Scientist: The target is an ArnR1-like winged helix-turn-helix domain-containing protein, with this sequence: MVLNSSQKLIVYALSEFYNSLNQPLTEKPVHVRTSKITFIELLETAMIISAHKRALYKNIEFLEQQKYITYRNHMIAFTAKGLKELAKINKEIECYHALKQYFQTIEKPKRKLQTVMRE

The starting antibody Fv, numbered sequentially along each chain, is: VH: QVQLVESGGGVVQPGRSLRLSCAASGFTLSDYVMHWVRQAPGKGLEWVAVMGFDESEKDYVDSVKGRFTISRDNSKNTLYLQMNRLRAEDTAVYYCARLNFFEPLSSDRKYYYGKAVWGQGTTVTVSS VL: DIQMTQSPSSLSASVGDRVTITCRASQGISKFLGWYQQKPGKAPKRLIYAASKLSSGVPSRFSGSGSGTEFTLTISSVQPEDFVTYYCLQYLTYPLTFGGGTKVEIK

Co-folded model of the target and the binder:
Amino acid sequence: MVLNSSQKLIVYALSEFYNSLNQPLTEKPVHVRTSKITFIELLETAMIISAHKRALYKNIEFLEQQKYITYRNHMIAFTAKGLKELAKINKEIECYHALKQYFQTIEKPKRKLQTVMRE
Amino acid sequence: QVQLVESGGGVVQPGRSLRLSCAASGFTLSDYVMHWVRQAPGKGLEWVAVMGFDESEKDYVDSVKGRFTISRDNSKNTLYLQMNRLRAEDTAVYYCARLNFFEPLSSDRKYYYGKAVWGQGTTVTVSS
Amino acid sequence: DIQMTQSPSSLSASVGDRVTITCRASQGISKFLGWYQQKPGKAPKRLIYAASKLSSGVPSRFSGSGSGTEFTLTISSVQPEDFVTYYCLQYLTYPLTFGGGTKVEIK
Repeated sequence: MVLNSSQKLIVYALSEFYNSLNQPLTEKPVHVRTSKITFIELLETAMIISAHKRALYKNIEFLEQQKYITYRNHMIAFTAKGLKELAKINKEIECYHALKQYFQTIEKPKRKLQTVMRE
Repeated sequence: QVQLVESGGGVVQPGRSLRLSCAASGFTLSDYVMHWVRQAPGKGLEWVAVMGFDESEKDYVDSVKGRFTISRDNSKNTLYLQMNRLRAEDTAVYYCARLNFFEPLSSDRKYYYGKAVWGQGTTVTVSS
Repeated sequence: DIQMTQSPSSLSASVGDRVTITCRASQGISKFLGWYQQKPGKAPKRLIYAASKLSSGVPSRFSGSGSGTEFTLTISSVQPEDFVTYYCLQYLTYPLTFGGGTKVEIK
């Protein structure tokens, strides 16, 4: 099963949410409780998708149905399958960061100014 | 222009029911997570219930579970709290609230999304 | 459920005093904490969200700090309109829970 971009972003956002709570990413985190409503409210705000609250709910339901995440005792948690997918996502992010850092070390050429305008 | 107006409070005997209404203007209720919060006379604030973006996403404080039901009518832009089997300890001012804990990253996304809004409250008195 | 212990339950201050109100969560809530002000007979008004971010239109004499389990609201120079009641609210998880409140009284 291949997750689409929105689904990957939701998986990554959940990992960053737990990281912000200093909560180790395990299959069943026991020290932090959050609700689906809280997580969705945060995602809606951060992602700013003008017309697609239904799409956000459907993607979260899909991740639950496909067992990337679970709802237990009022907590959203990663499954082993979810953590494997997160590892792939993090490798992709590391590649993007490495690429960005490489080009940030390159001295930028002086911008060329247009001296003649054509209509 | 953003406003919440509660109604439906009153004096009732224990065991009876009331339905509170919260009419919203200046924004669409289904775009926000909505709450009921109550305050007993001379007491602090108590959170009562939440309605998520999806009407199936609801939660309640334990003391009202099984007795109170939050609901929303999108065509009337109105939030409801059905209160059954009322008890003396349910006596309070009930507020409808858009608590908006998270602000959009872009100011263009909106002034309205980033602001908390409370109604004036409606009083429920349960006494024999 | 997350319990919020707010202290003190009341305090007395003179205009211009620095006032500090604290809330302690029974477990870590990161920065998912708000501070509310309530005038008698009125609905609450949010002052602070995300533990330290000032809500729009709130005077800069109000500030919030803390993360995890310990949080403070500070009024740097209390004004006559500030002698009202304050509540903290945790919003990490449901049920949402308020602190017991702090009444700030004129000395």

Colleague: All structures here are computed, so every effect on binding is a prediction rather than a measurement.

Scientist: What does VL L92Y do in CDR-L3?

Colleague: It is predicted to weaken binding greatly. VL Leu92 rests against target Phe17 and Leu21, with backbone hydrogen bonds to target Thr34 and Thr38. With tyrosine there, the complex cannot be modelled reliably. A large ring with a polar tip may fit this hydrophobic patch poorly. The starting sequence remains the working design.

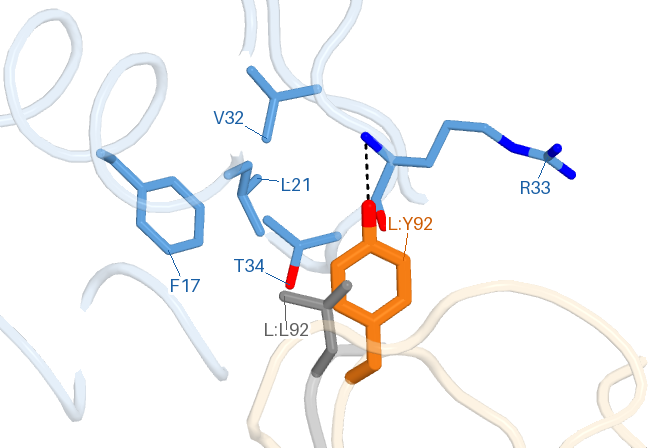
VL L92Y is shown with the old side chain gray, the new one orange, and target Phe17, Leu21, Val32, Arg33 and Thr34 blue. These views use one predicted model apiece and draw its polar contacts as dashes; the discussion ignores those that don't recur across predictions.

Scientist: How about VH S106Y together with VL Y94L?

Colleague: That mutant is a poorer predicted binder. VH Ser106 in CDR-H3 has no consistent target contact, while VL Tyr94 in CDR-L3 lies against target Ser35 and Ile37. The mutant's placement is uncertain, so the cost could come from adding one ring or removing the other.

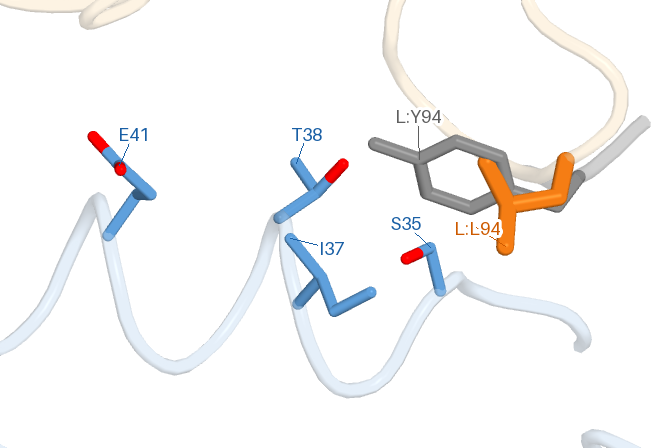
VL Y94L appears beside target Ser35, Ile37, Thr38 and Glu41.

Scientist: And the neighbouring replacements VL L92H/T93I?

Colleague: They are predicted to weaken binding. VL Leu92 normally meets target Phe17 and Leu21, and VL Thr93 touches target Arg33 and Thr34, hydrogen bonding to the arginine's backbone. Histidine adds polarity and isoleucine removes a hydroxyl. Either could hurt, but there is no dependable structure to show how.

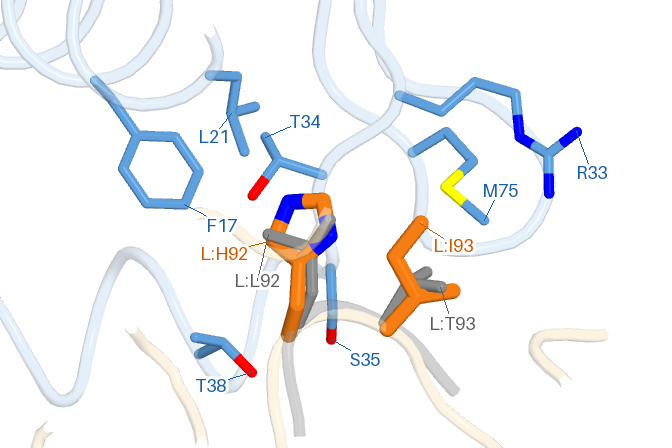
VL L92H/T93I is drawn with target residues including Phe17, Leu21, Arg33 and Thr34.

Scientist: In CDR-H2, what happens with VH D54H?

Colleague: Predicted binding is about the same, and the working design keeps aspartate. VH Asp54 sits against target Tyr57 and makes a backbone hydrogen bond to it. Histidine preserves the packing without the bond, suggesting that the bond adds little or that the ring compensates.

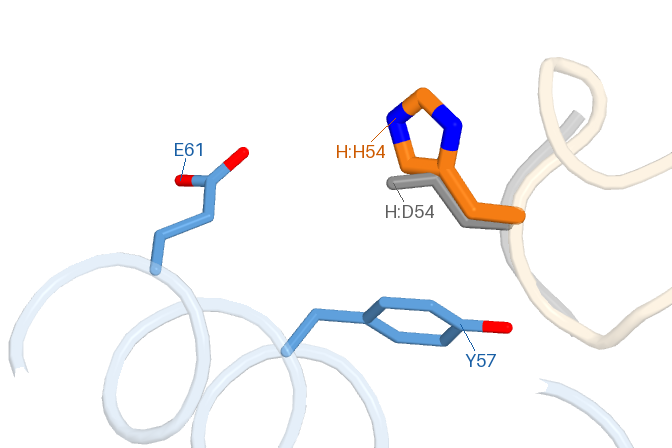
VH D54H is shown near target Tyr57 and Glu61.

Scientist: What about VH F53R/E57Y in the same loop?

Colleague: This mutant is predicted to bind far worse. VH Phe53 nestles among target Ile40, Glu41, Glu44, Lys53 and Tyr57. VH Glu57 forms a salt bridge with target Lys36 and touches target Ile37 and Tyr57. No reliable arrangement emerges for the mutant. Losing the aromatic packing, the charge pair or both could explain the result.

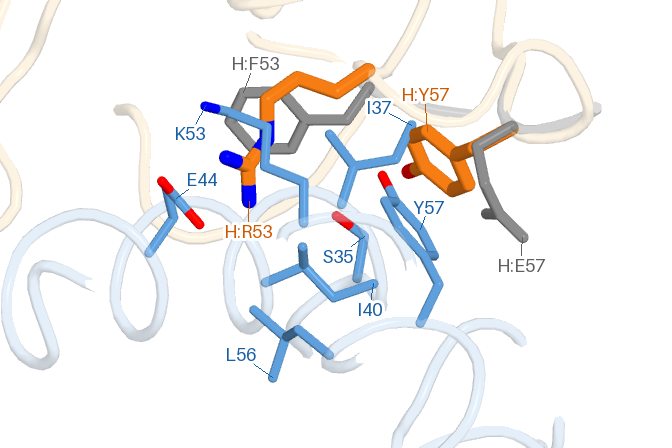
VH F53R/E57Y is overlaid on the earlier design's pose, with target residues including Ile37, Ile40, Glu44, Lys53 and Tyr57.

Scientist: How does VH D31E/P104H fare?

Colleague: It is a much poorer predicted binder. VH Asp31 in CDR-H1 forms a salt bridge with target Lys53, and VH Pro104 in CDR-H3 only grazes target Thr45. Glutamate carries the same charge on a longer side chain, while losing proline may loosen the loop. The new contacts are too uncertain to test either explanation.

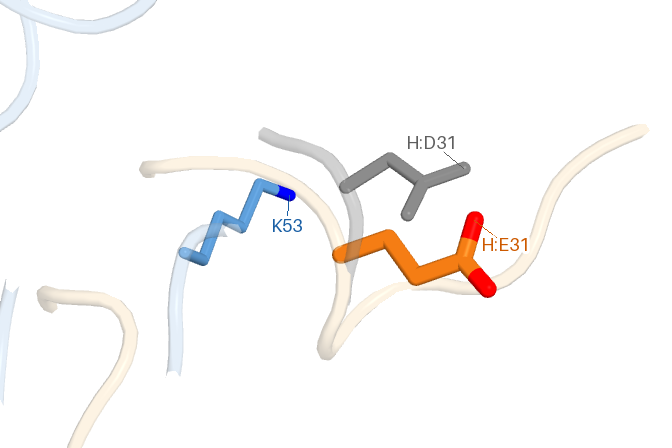
VH D31E appears with target Lys53.

Scientist: What comes of VH F53W/N100S?

Colleague: The pair is predicted to weaken binding. Tryptophan enlarges the VH Phe53 ring, which already has close neighbours such as target Ile40 and Tyr57. Serine shortens VH Asn100, a CDR-H3 residue that scarcely reaches target Glu41. Crowding around the ring is plausible, but the mutant has no trustworthy model and neither replacement is isolated.

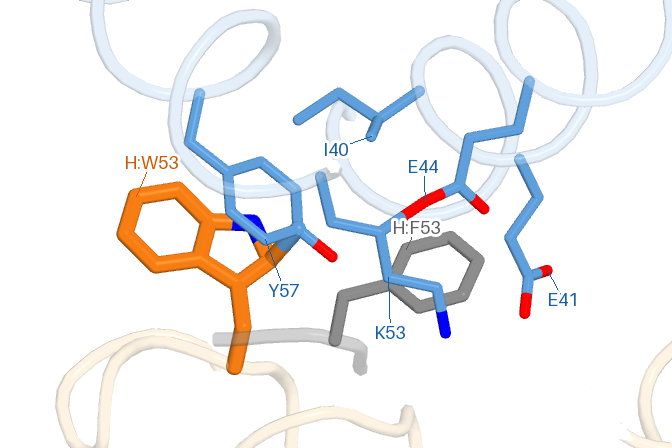
VH F53W is drawn among target Ile40, Glu41, Glu44, Lys53 and Tyr57.

Scientist: And VH V33T/E103K?

Colleague: That mutant is predicted to bind much worse. VH Val33 in CDR-H1 contacts target Ile37 and Glu41, whereas VH Glu103 in CDR-H3 just brushes target Thr45. Threonine puts a hydroxyl in a packed position and lysine reverses a charge. With the bound geometry unresolved, the cause remains open.

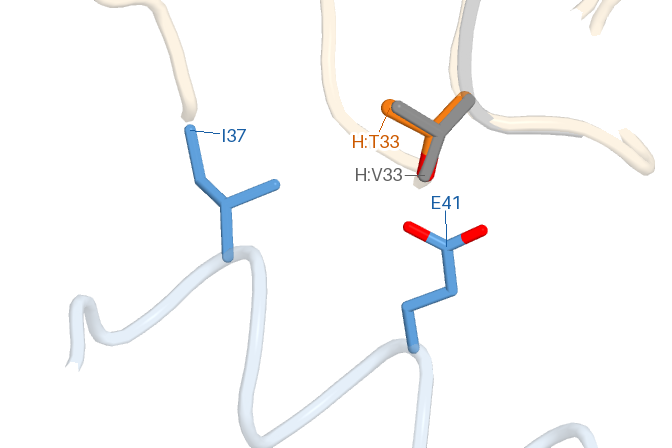
VH V33T is shown beside target Ile37 and Glu41.

Scientist: What about VH F101R with VL Y94E?

Colleague: Together they are predicted to strengthen binding, and both enter the working design. VH Phe101 in CDR-H3 hardly meets target Glu41. Arginine forms a salt bridge with that glutamate, hydrogen bonds to target Thr38 and lies against both. VL Glu94 trades the tyrosine's packing for hydrogen bonds to target Ser35 and Thr38. Nearby, VL Leu92 loses its backbone hydrogen bonds but gains contact with target Val32. This polar patch seems to prefer complementary polar partners to rings, though the credit belongs to the pair.

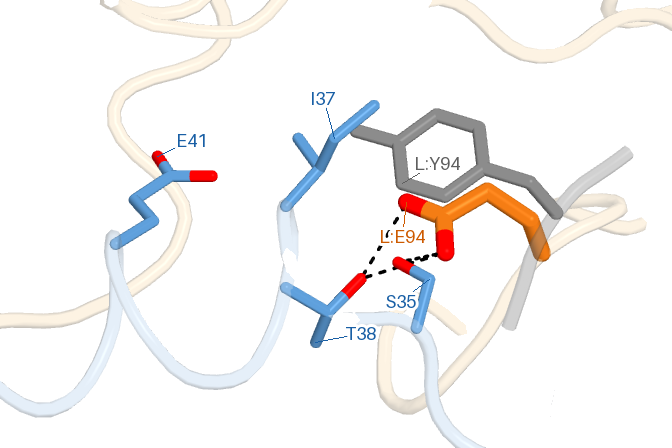
VL Y94E appears with target Ser35, Ile37, Thr38 and Glu41.

Scientist: From there, what does VH R101F with VL E94F do?

Colleague: It gives a far poorer predicted binder. VH Phe101 touches target Glu41 and makes a backbone hydrogen bond to it, but the salt bridge and the bond to target Thr38 disappear. VL Phe94 leans on target Ser35 and Ile37 without glutamate's hydrogen bonds. The antibody also shifts, and VH Asp31 switches its salt bridge from target Lys53 to Arg54. Ring packing apparently cannot replace the polar network.

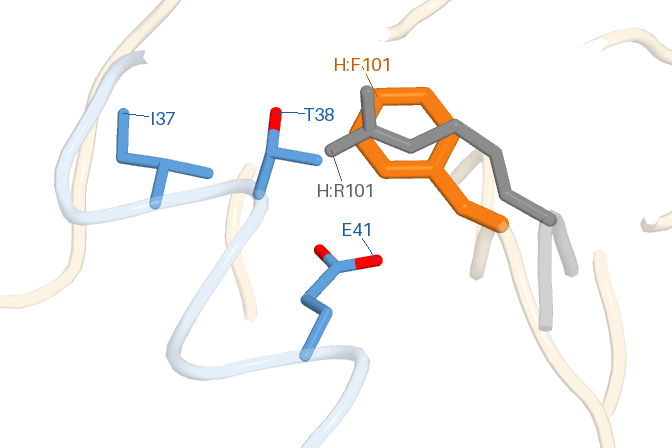
VH R101F is drawn near target Ile37, Thr38 and Glu41.

Scientist: What is the effect of VH L105I in CDR-H3?

Colleague: Predicted binding is essentially unchanged, so leucine stays. VH Leu105 rests on target Ala46. Isoleucine instead touches target Ile48, while its backbone hydrogen bonds to that of target Ala46. These similar hydrophobic residues seem to make an even trade.

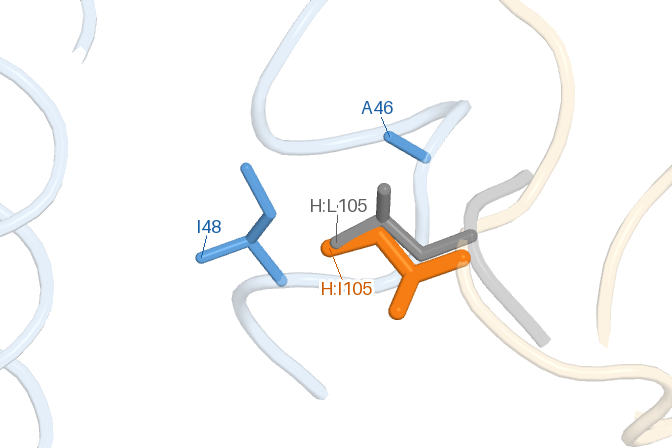
VH L105I is shown with target Ala46 and Ile48.

Scientist: How does VH V33R/G52F compare?

Colleague: It is predicted to weaken binding sharply. VH Val33 fits against target Ile37 and Glu41, and VH Gly52 in CDR-H2 lies just within reach of that isoleucine. Both replacements add considerable bulk, so crowding is a reasonable inference, although the mutant cannot be placed with confidence.

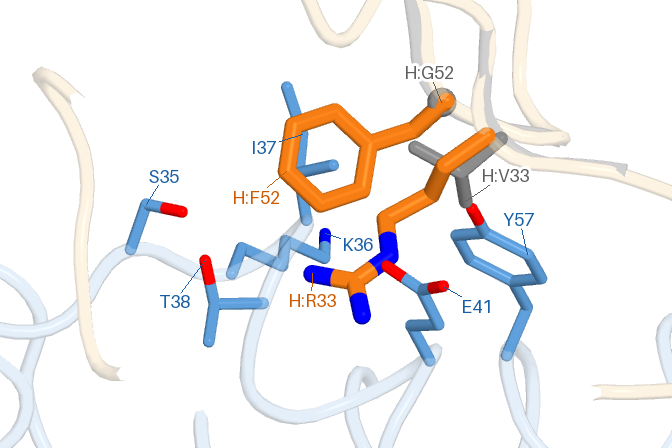
VH V33R/G52F is overlaid on the earlier design's pose, with target residues including Lys36, Ile37, Glu41 and Tyr57.

Scientist: And VH D59L in CDR-H2?

Colleague: This mutant is a better predicted binder and becomes the working design. VH Asp59 makes only glancing contact with target Ile37, while leucine settles against both target Ile37 and His74. A nonpolar side chain probably covers this surface better, without the cost of drawing a charge away from water.

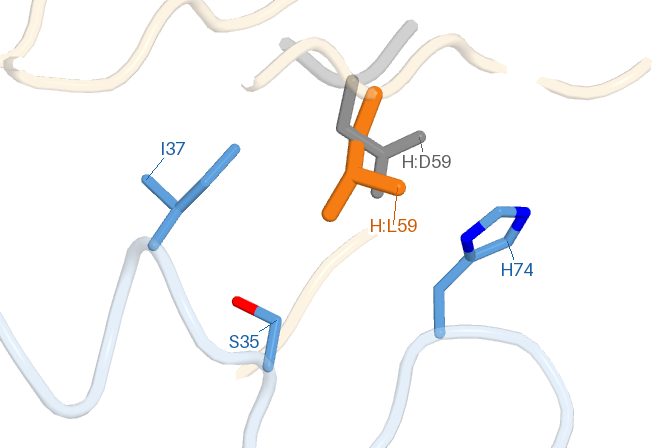
VH D59L appears beside target Ser35, Ile37 and His74.

Scientist: What happens when VH L105I accompanies VL L92V?

Colleague: The mutant is predicted to bind better, and both replacements are carried forward. In this background, VH Leu105 touches target Ala46 and Met47 and shares a backbone hydrogen bond with the alanine. Isoleucine retains only the alanine interactions. VL Val92 keeps target Phe17 and Leu21 but releases target Val32. Elsewhere, VL Ser30 gains contact with target Ser20, and VH Glu57 stops packing against target Lys36. Because VH L105I alone was neutral earlier, valine is the likelier contributor, but the contacts do not clearly explain the gain.

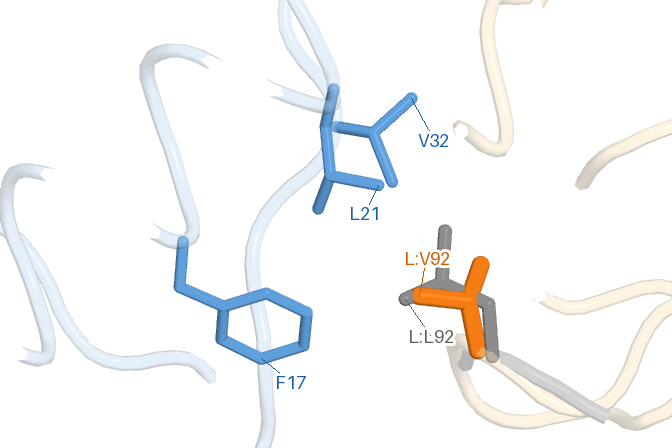
VL L92V is drawn with target Phe17, Leu21 and Val32.

Scientist: What does VH R109M do in CDR-H3?

Colleague: It leaves predicted binding about level, and arginine is retained. VH Arg109 lies along target Met47 and hydrogen bonds to target Ser50. Methionine keeps only the packing, which suggests that neither the charge nor that bond is essential.

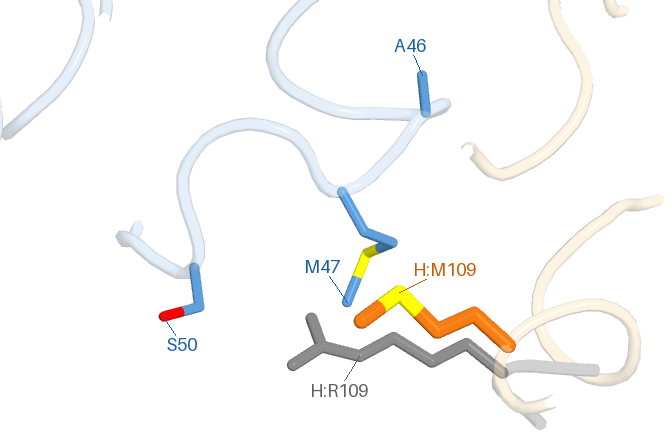
VH R109M is shown near target Ala46, Met47 and Ser50.

Scientist: How about VL V92L/E94Y?

Colleague: Restoring these starting residues is predicted to weaken binding greatly, so neither is kept. VL Leu92 regains target Val32, but VL Tyr94 merely touches target Ile37, giving up the hydrogen bonds to target Ser35 and Thr38. VL Thr93 also loses its bond to the target Arg33 backbone, while VL Ile2 and Ser30 lose target Val32 and Ser20, respectively. This fits an important role for VL Glu94, without isolating it.

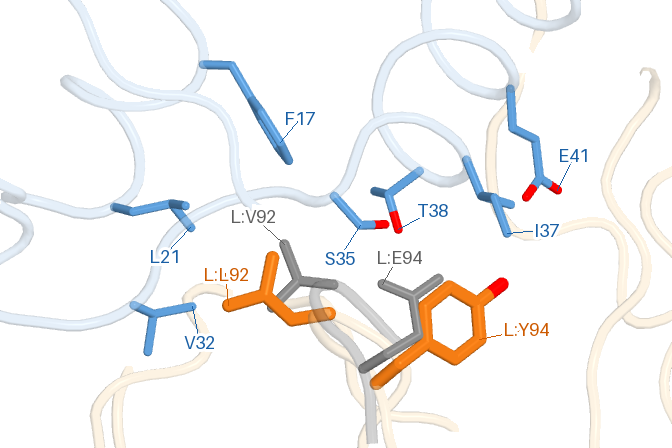
VL V92L/E94Y appears with target residues including Phe17, Leu21, Val32, Ser35, Ile37 and Thr38.

Scientist: Which design is best overall?

Colleague: The one carrying VH D59L/F101R/L105I and VL L92V/Y94E is predicted to bind far better than the start, with a confidently modelled interface. Its sequence is: VH: QVQLVESGGGVVQPGRSLRLSCAASGFTLSDYVMHWVRQAPGKGLEWVAVMGFDESEKLYVDSVKGRFTISRDNSKNTLYLQMNRLRAEDTAVYYCARLNRFEPISSDRKYYYGKAVWGQGTTVTVSS VL: DIQMTQSPSSLSASVGDRVTITCRASQGISKFLGWYQQKPGKAPKRLIYAASKLSSGVPSRFSGSGSGTEFTLTISSVQPEDFVTYYCLQYVTEPLTFGGGTKVEIK

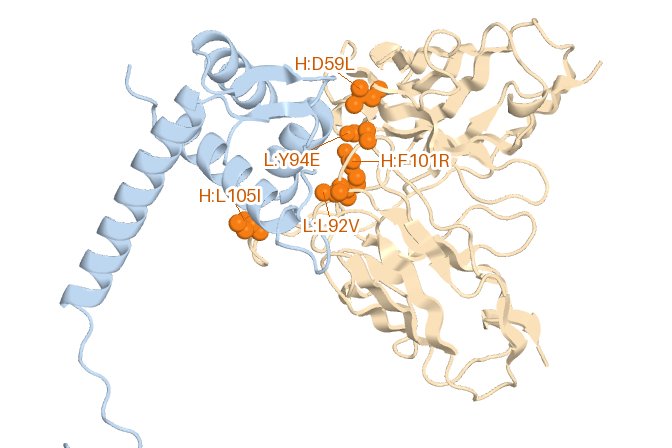
The whole final complex shows the target pale blue, the binder pale orange, and side chains that differ from the start as orange spheres.

Scientist: What does this target want from a binder?

Colleague: The predictions favor polar partners for target Ser35, Thr38 and Glu41, supplied jointly by VH Arg101 and VL Glu94. Around them, they favor hydrophobic side chains of moderate size: VH Val33, Val50 and Leu59 against target Ile37, and VL Val92 against target Phe17 and Leu21. The modelled interface also retains the VH Phe53 ring near target Ile40 and Tyr57, VH Phe102 near target Leu42, acidic VH Asp31 opposite target Lys53, and VL Thr93 bonded to the target Arg33 backbone. VH positions 54, 105 and 109 appear more tolerant.

The predictions argue against tyrosine at VL 92 and against exchanging the polar pair for aromatic rings. Extra bulk at VH 33 and 52, or replacing VH Phe53, also looks unfavorable, though those warnings rest on paired replacements.